The target is a thioesterase domain-containing protein from Gammaproteobacteria: MLAETDLKALKDPTLFSFWSSVSVRFSDLDPNSHVNNAVTLNYIETARLGIRSAVLNELDDETKNLSWVVVAQSIAYFQPISYPSEVKIGCFESGLGRTSFQLAYGVFVNSVCHASATSRSVCIDANTGRPVVLPDVFRSKLKEFHRVLT

The starting binder is a 73-residue miniprotein: SLLKKIQEFTSLANKLLNFGAQYLSIDLENITFSVEFKNISKEGKKLLEEARKAKAELESEGFTEEERKEFFS

The predicted pose of the binder on its target:
């Protein structure tokens, strides 16, 4: 996982190979009229599910018995997000394990980074709850989003 | 089960973001948990203690080194 100092390195929007967008909702705000920090995890989840869906879109029914568990996550907040805003969440694959994959994220408004994050997910057999090797097709397709933090 | 204990711990830790955490890191492979607050409320302190208790339970009885190696290989 990336340390806090490495999270600051994710502020460059050109690093990211996959993008999601969300419009900030009024209900996302805390009493100070800024997006609640916990809601930012939901924006990051949108990007994680988006890239995973893009990869899984071409996989067969055997992947429907798979489940995914986030087992590591880091997030740093640099400045608050206001309403209204269009939030762009950049994502890239930053490392592959045998049963796991790592993603890196940047949360942007008008090309300014408001937060960055990483996550590591493990592929689980939904019936047994035990880790399974990443399917070869999933691995190959997710690797197309691979980037190296420089 | 192990998955349920993982989910309980991560859920408790993520809730700290509602109480002013500016940095949160959770790593189940090394069973580490780091958080930084600008200002921590009384509710945040209670939740932090609950999260630390859940971490200790995961360390002691529900998540051996061998299970972690298998899970994160």
């Amino acid at each position: 996982m990336l340390a806090e100092t490495d999270l600051k390195a994710l502020k460059d929007p050109t690093l990211f190979s996959f993008w999601s967008s969300v419009s900030v909702r009024f209900s996302d705000l805390d009493p100070n009229s800024h997006v609640n920090n916990a809601v930012t995890l939901n924006y990051i989840e949108t990007a994680r599910l988006g890239i995973r869906s893009a990869v899984l879109n071409e996989l067969d029914d055997e992947t429907k018995n798979l489940s995914w568990v986030v087992v590591a996550q880091s997030i740093a907040y640099f400045q608050p997000i206001s309403y209204p805003s269009e939030v762009k969440i950049g994502c890239f694959e930053s490392g592959l394990g045998r049963t796991s994959f790592q993603l890196a994220y940047g949360v942007f408004v008008n090309s300014v980074c408001h937060a960055s994050a990483t996550s590591r997910s493990v592929c689980i057999d939904a019936n047994t709850g035990r880790p399974v090797v990443l399917p070869d097709v999933f691995r190959s397709k997710l690797k197309e989003f691979h980037r190296v933090l420089t | 089960s192990l998955l349920k204990k993982i989910q309980e711990f991560t859920s408790l830790a993520n809730k700290l973001l509602n109480f002013g955490a500016q940095y949160l890191s959770i790593d189940l492979e090394n069973i580490t948990f780091s958080v930084e607050f600008k200002n921590i409320s009384k509710e945040g302190k209670k939740l932090l203690e609950e999260a630390r208790k859940a971490k200790a339970e995961l360390e002691s009885e529900g998540f051996t080194e061998e299970e972690r190696k298998e899970f994160f290989s």

The site centers on the target strand running from V69 to Y77, which pairs backbone to backbone with the binder's first strand. On one side, target N37, A38 and L41 meet the binder's first helix. On the other, target V122 and P131 and the loop carrying R98 and T99 receive the binder's C-terminal end. All structures and binding effects here are computed, not measured.

## Design 1: position 73

The first edit is S to H at position 73, the binder's last residue, where serine hydrogen bonds to target R98 and T99. The change is predicted to be affinity-neutral, so the starting binder remains the current lead. Histidine keeps only a backbone bond to R98, while binder E70 picks up a bond to T99, perhaps compensating.

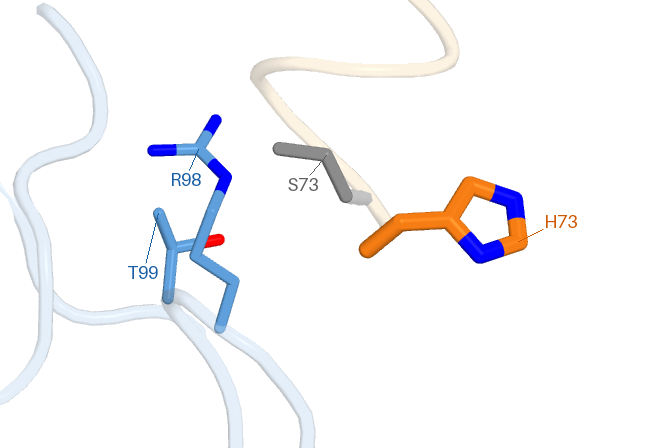
S to H at position 73 beside target R98 and T99, with the old side chain gray, the new one orange and target residues blue. In every panel, a dashed line is a polar contact in that particular model; the text follows the consensus of the predictions, so the two can differ.

## Design 2: positions 17 and 23

Here L to H at position 17 accompanies Y to E at position 23. Binder L17, on the first helix, rests against target N37, A38, L41, I75 and Y77, and binder Y23, on the first strand, covers target E4, L7 and A76. Predicted affinity goes down, and the pair is dropped. H17 hydrogen bonds to Y77 but lets go of N37 and I75, and E23 keeps only A76. Lost nonpolar packing is the likely cost, though either edit could be responsible.

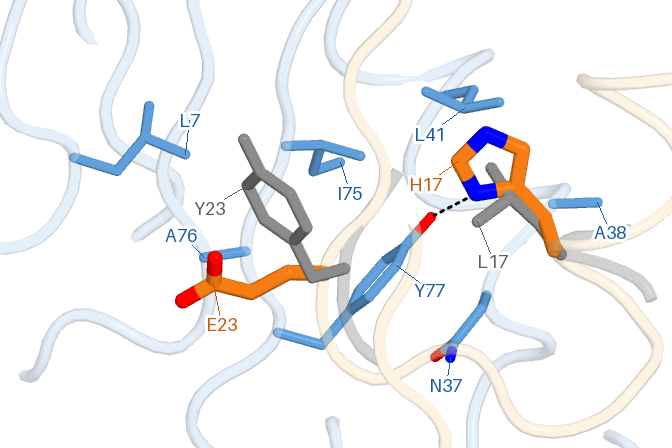
L to H at position 17 and Y to E at position 23, with target L7, A38, L41, I75, A76 and Y77.

## Design 3: position 21

Next comes A to Q at position 21, in the loop before the binder's first strand, where alanine makes a backbone hydrogen bond to target N37. Computed affinity falls far below the current lead's. The variant cannot be placed on the target reliably, so there are no new contacts to read. Glutamine may simply be too large here.

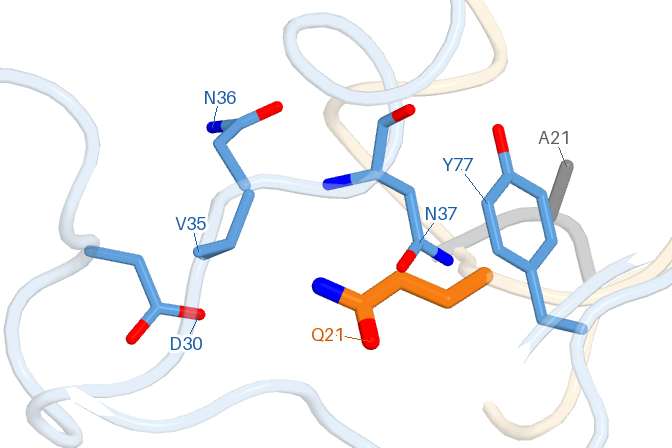
A to Q at position 21, laid onto the earlier design's pose, near target N36, N37 and Y77.

## Design 4: position 29

The edit is E to D at position 29, a binder loop residue that forms a salt bridge with target R120. It is expected to leave affinity about intact and is not adopted. Aspartate makes the same bridge, so the shorter acid evidently still reaches.

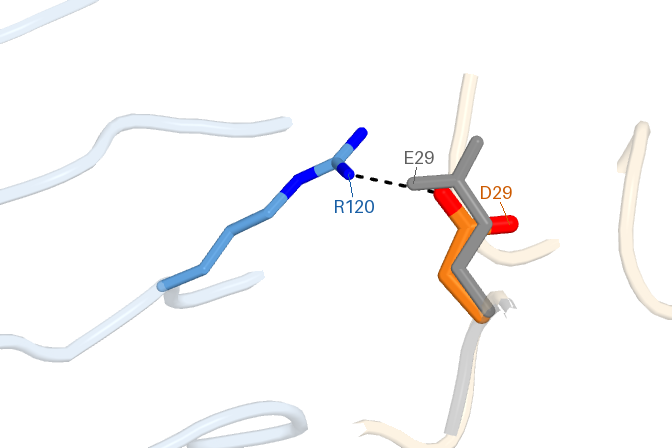
E to D at position 29, with target R120.

## Design 5: positions 24 and 73

This design combines L to D at position 24 with S to L at position 73. Binder L24 pairs its backbone with target I75, and binder S73 bonds to target R98 and T99. Introducing both sharply decreases predicted affinity, and neither is kept. The binding geometry becomes uncertain. Aspartate is a poor strand former and could upset the pairing, but the edits cannot be separated.

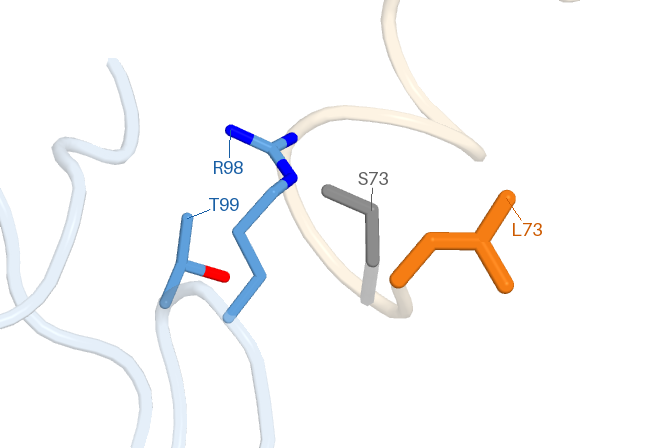
S to L at position 73, with target R98 and T99.

## Design 6: position 21

The edit is A to N at position 21, where the binder's backbone bonds to target N37. This is predicted to be an affinity-reducing change and is set aside. As with glutamine, no dependable placement emerges, suggesting that even a shorter amide is hard to accommodate.

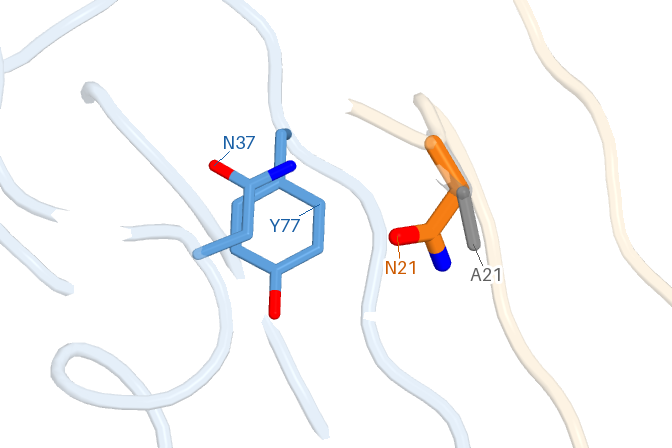
A to N at position 21, with target N37 and Y77.

## Design 7: position 22

Under Q to I at position 22, where the binder's first strand pairs its backbone with target Y77, predicted affinity goes up. This becomes the current lead. Isoleucine makes the same backbone bond, and far away binder K69 gains a backbone bond to target R98. The local contacts do not explain the gain, though a beta-branched residue may steady the strand in its pairing conformation.

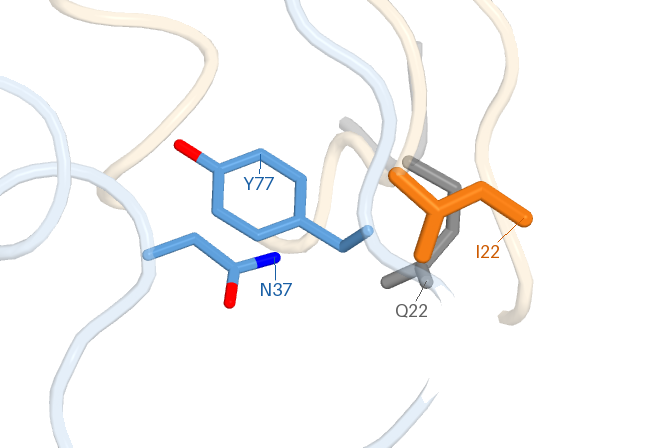
Q to I at position 22, with target N37 and Y77.

## Design 8: position 71

Now take F to W at position 71, on the binder's third helix, where phenylalanine sits against target V122, I124 and P131. Computed affinity improves over the current lead, and the tryptophan is carried forward. It retains those contacts and also reaches target V71. The larger ring probably fills this hydrophobic patch more completely.

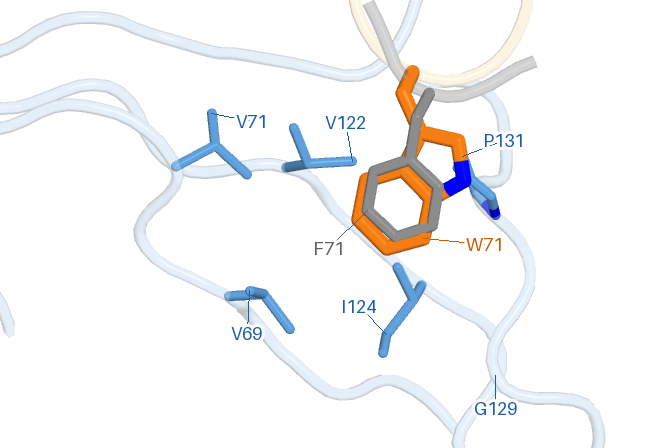
F to W at position 71, among target V69, V71, V122, I124 and P131.

## Design 9: position 73

The edit is S to D at position 73, where serine in the current lead hydrogen bonds to target R98. It is expected to raise affinity and joins the lead. Yet aspartate only grazes R98, so direct contacts do not account for the result. A general attraction between the acid and nearby target arginines is one possibility.

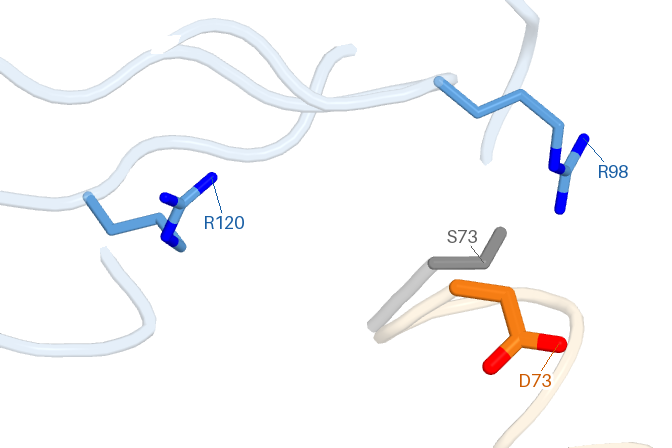
S to D at position 73, with target R98 and R120.

## Design 10: position 21

Introducing A to Y at position 21, the loop residue whose backbone bonds to target N37, greatly decreases predicted affinity. Alanine stays. Tyrosine preserves that bond, leans on target I75 and Y77 and hydrogen bonds to Y77, while binder W71 loses a contact with target V69. Added local contacts are no guarantee of a better fit. Since asparagine and glutamine also fare poorly, the likeliest reading is that anything much larger than alanine disturbs the loop or the binder's seating.

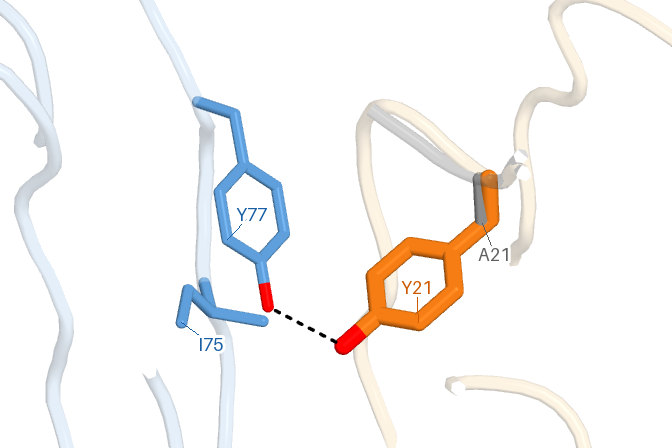
A to Y at position 21, with target I75 and Y77.

## Design 11: position 32

The edit is T to G at position 32, on the binder's second strand, which at this point has no persistent contact with the target. The change is predicted to reduce affinity and is discarded. Glycine makes no steady contact either, so the effect is presumably indirect: a flexible residue could loosen the sheet that supports the binding strand.

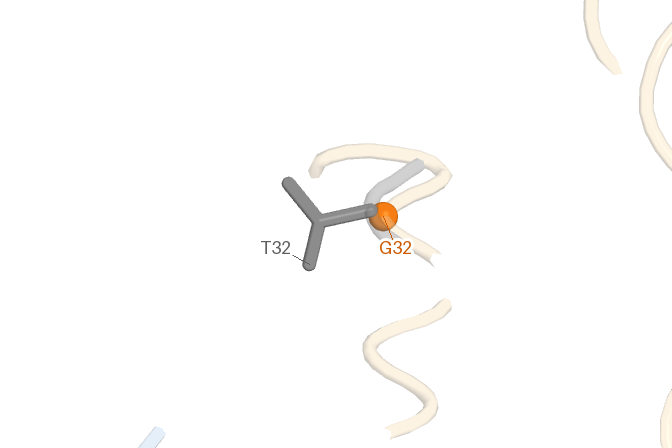
T to G at position 32, with no target residue close enough to be drawn.

## Design 12: position 71

Here the edit is W to I at position 71, where tryptophan covers target V69, V71, V122, I124 and P131. Predicted affinity goes down steeply, so tryptophan is retained. Isoleucine merely brushes the patch. Binder L3 also loses target V69, binder N14 its hydrogen bond to target Q73, and binder E70 its salt bridge to target R130. Hydrophobicity alone seems insufficient, and a broad ring here may anchor the wider interface.

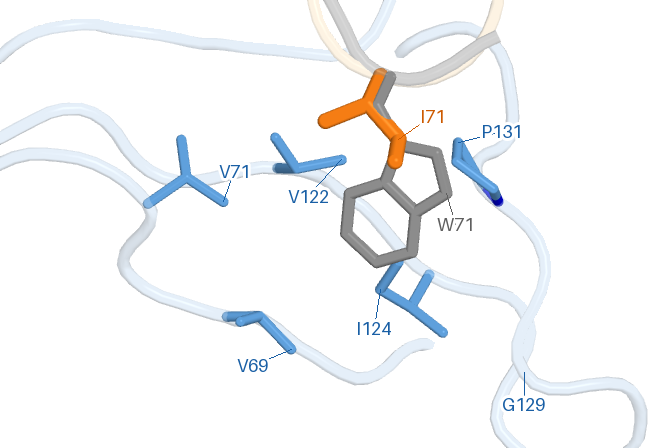
W to I at position 71, among target V69, V71, V122, I124 and P131.

## Design 13: positions 18 and 25

This pairs N to M at position 18 with S to A at position 25. Binder N18, on the first helix, lightly touches target N36 and A38, while binder S25 lies against target S74 and hydrogen bonds to it. Computed affinity is on par with the current lead, which stands. M18 settles onto A38, and A25 still touches S74 without the hydrogen bond. Either both edits matter little or they offset each other.

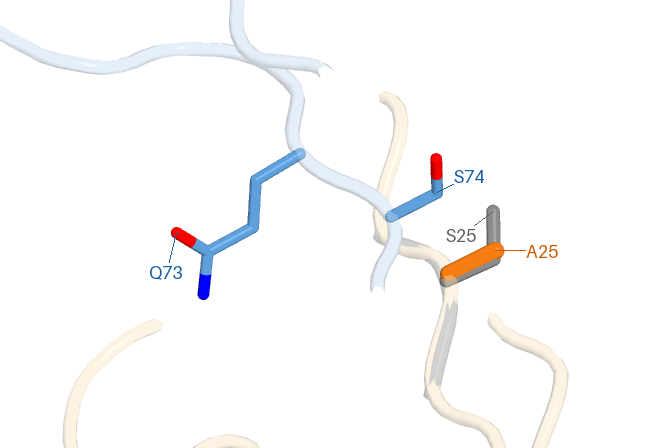
S to A at position 25, with target Q73 and S74.

## Design 14: positions 26 and 59

The edits are I to Y at position 26 and E to K at position 59. Binder I26 pairs its backbone with target Q73, and binder E59, on the second helix, has no lasting target contact. Together they are expected to raise affinity, and both enter the current lead. Y26 keeps the pairing, lies across target V71, A72 and Q73, and adds a hydrogen bond to Q73. Binder L3 also gains target G129, while K59 stays out of the interface. The ring's extra coverage is a plausible explanation, but neither edit is tested alone.

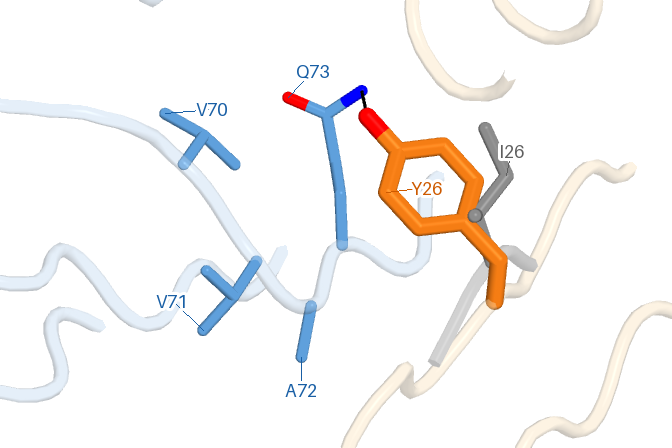
I to Y at position 26, with target V70, V71, A72 and Q73.

## Design 15: position 70

Next is E to V at position 70, on the binder's third helix. The glutamate forms a salt bridge with target R130, rests on P131 and makes a backbone bond to T99. The swap leaves predicted affinity essentially unchanged and is not kept. Valine still rests on P131, with a backbone bond now to R98. Binder E67 takes over the bridge to R130 and binder L3 gains target I124, which may cushion the loss.

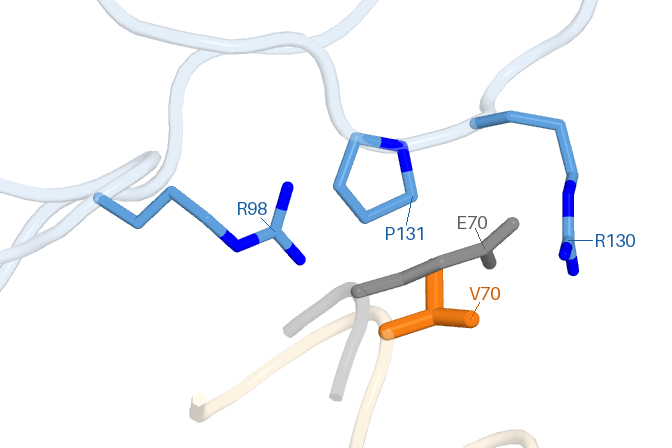
E to V at position 70, with target R98, R130 and P131.

## Design 16: position 3

The edit is L to V at position 3, early in the binder's first helix, where leucine touches target V69 and G129. This is a neutral change for predicted affinity, and leucine stays. Valine reaches only G129, while binder E70 gains a backbone bond to target R98 and binder D73 loses one. The V69 contact from this position appears dispensable.

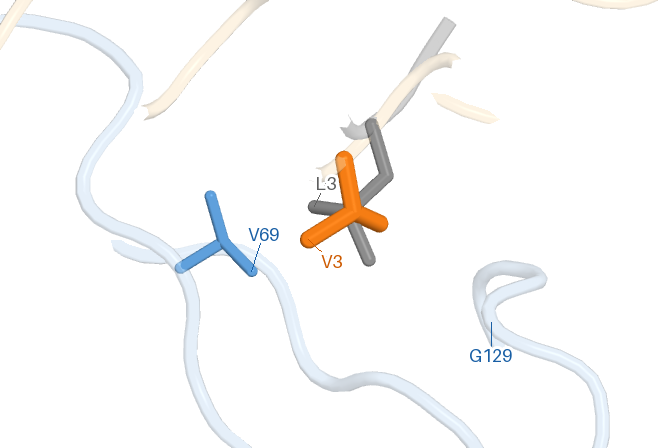
L to V at position 3, with target V69 and G129.

## Design 17: position 73

Under D to S at position 73, where aspartate now makes a backbone bond to target R98, predicted affinity holds steady, and the lead is unchanged. Serine keeps that bond and adds another hydrogen bond to R98. The earlier advantage of aspartate is not evident in this background, so any preference looks context dependent.

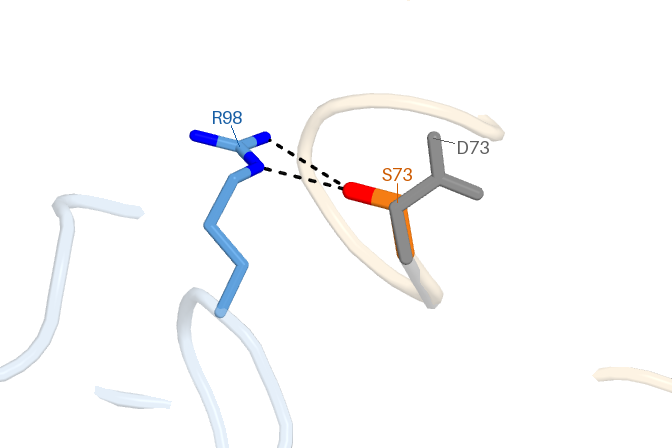
D to S at position 73, with target R98.

## Design 18: position 36

The edit is E to K at position 36, on the binder's second strand, where glutamate sits near the like-charged target E4. Computed affinity is about level with the current lead, so the edit is not adopted. Lysine forms a salt bridge with E4, and binder Y23 gains a contact with target A3. Water may screen this charge pair enough that reversing it matters little.

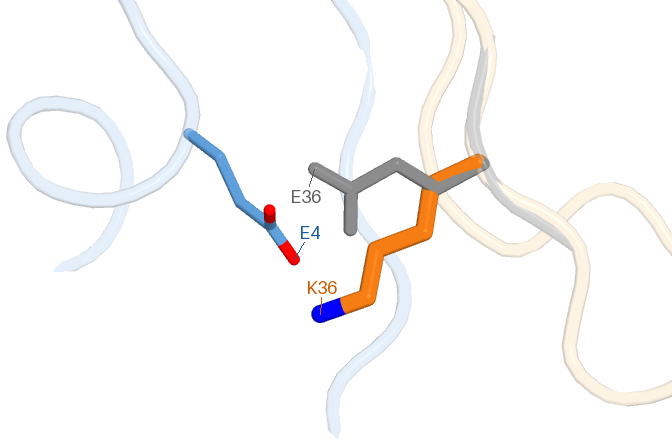
E to K at position 36, with target E4.

## What the target favors

The best design overall is design 14: SLLKKIQEFTSLANKLLNFGAIYLSYDLENITFSVEFKNISKEGKKLLEEARKAKAELKSEGFTEEERKEWFD

It carries Q to I at position 22, I to Y at position 26, E to K at position 59, F to W at position 71 and S to D at position 73. Its predicted binding is far better than the starting binder's, and its modelled interface is a confident one.

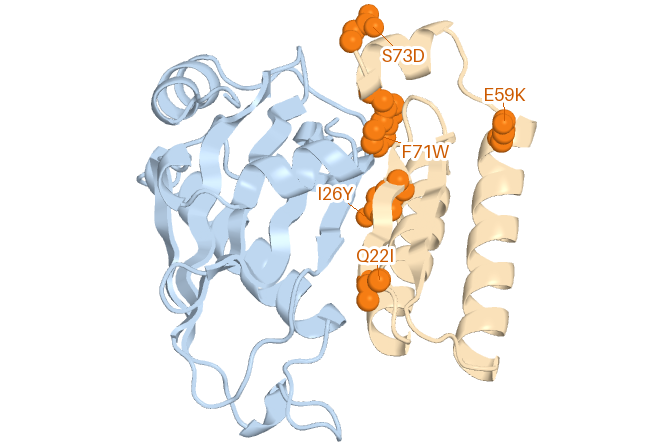
The final complex, with the target pale blue, the binder pale orange and side chains that differ from the start as orange spheres.

The predictions favor a binder whose residues 22 to 28 pair with the target strand from Y77 to V71, with isoleucine at 22 and probably tyrosine at 26. Binder position 71 wants a large aromatic, best of those tried tryptophan, against target V69, V71, V122, I124 and P131. Binder L17 and Y23 supply broad packing at the other end and appear worth preserving, although they are only changed together. Position 21 should stay small.

Binder positions 3, 29, 36, 70 and 73 are more forgiving, and making or moving a salt bridge brings no clear predicted gain. The predictions argue against larger side chains at 21, a smaller aliphatic at 71, glycine at 32 and, less certainly, polar replacements at 17, 23 and 24.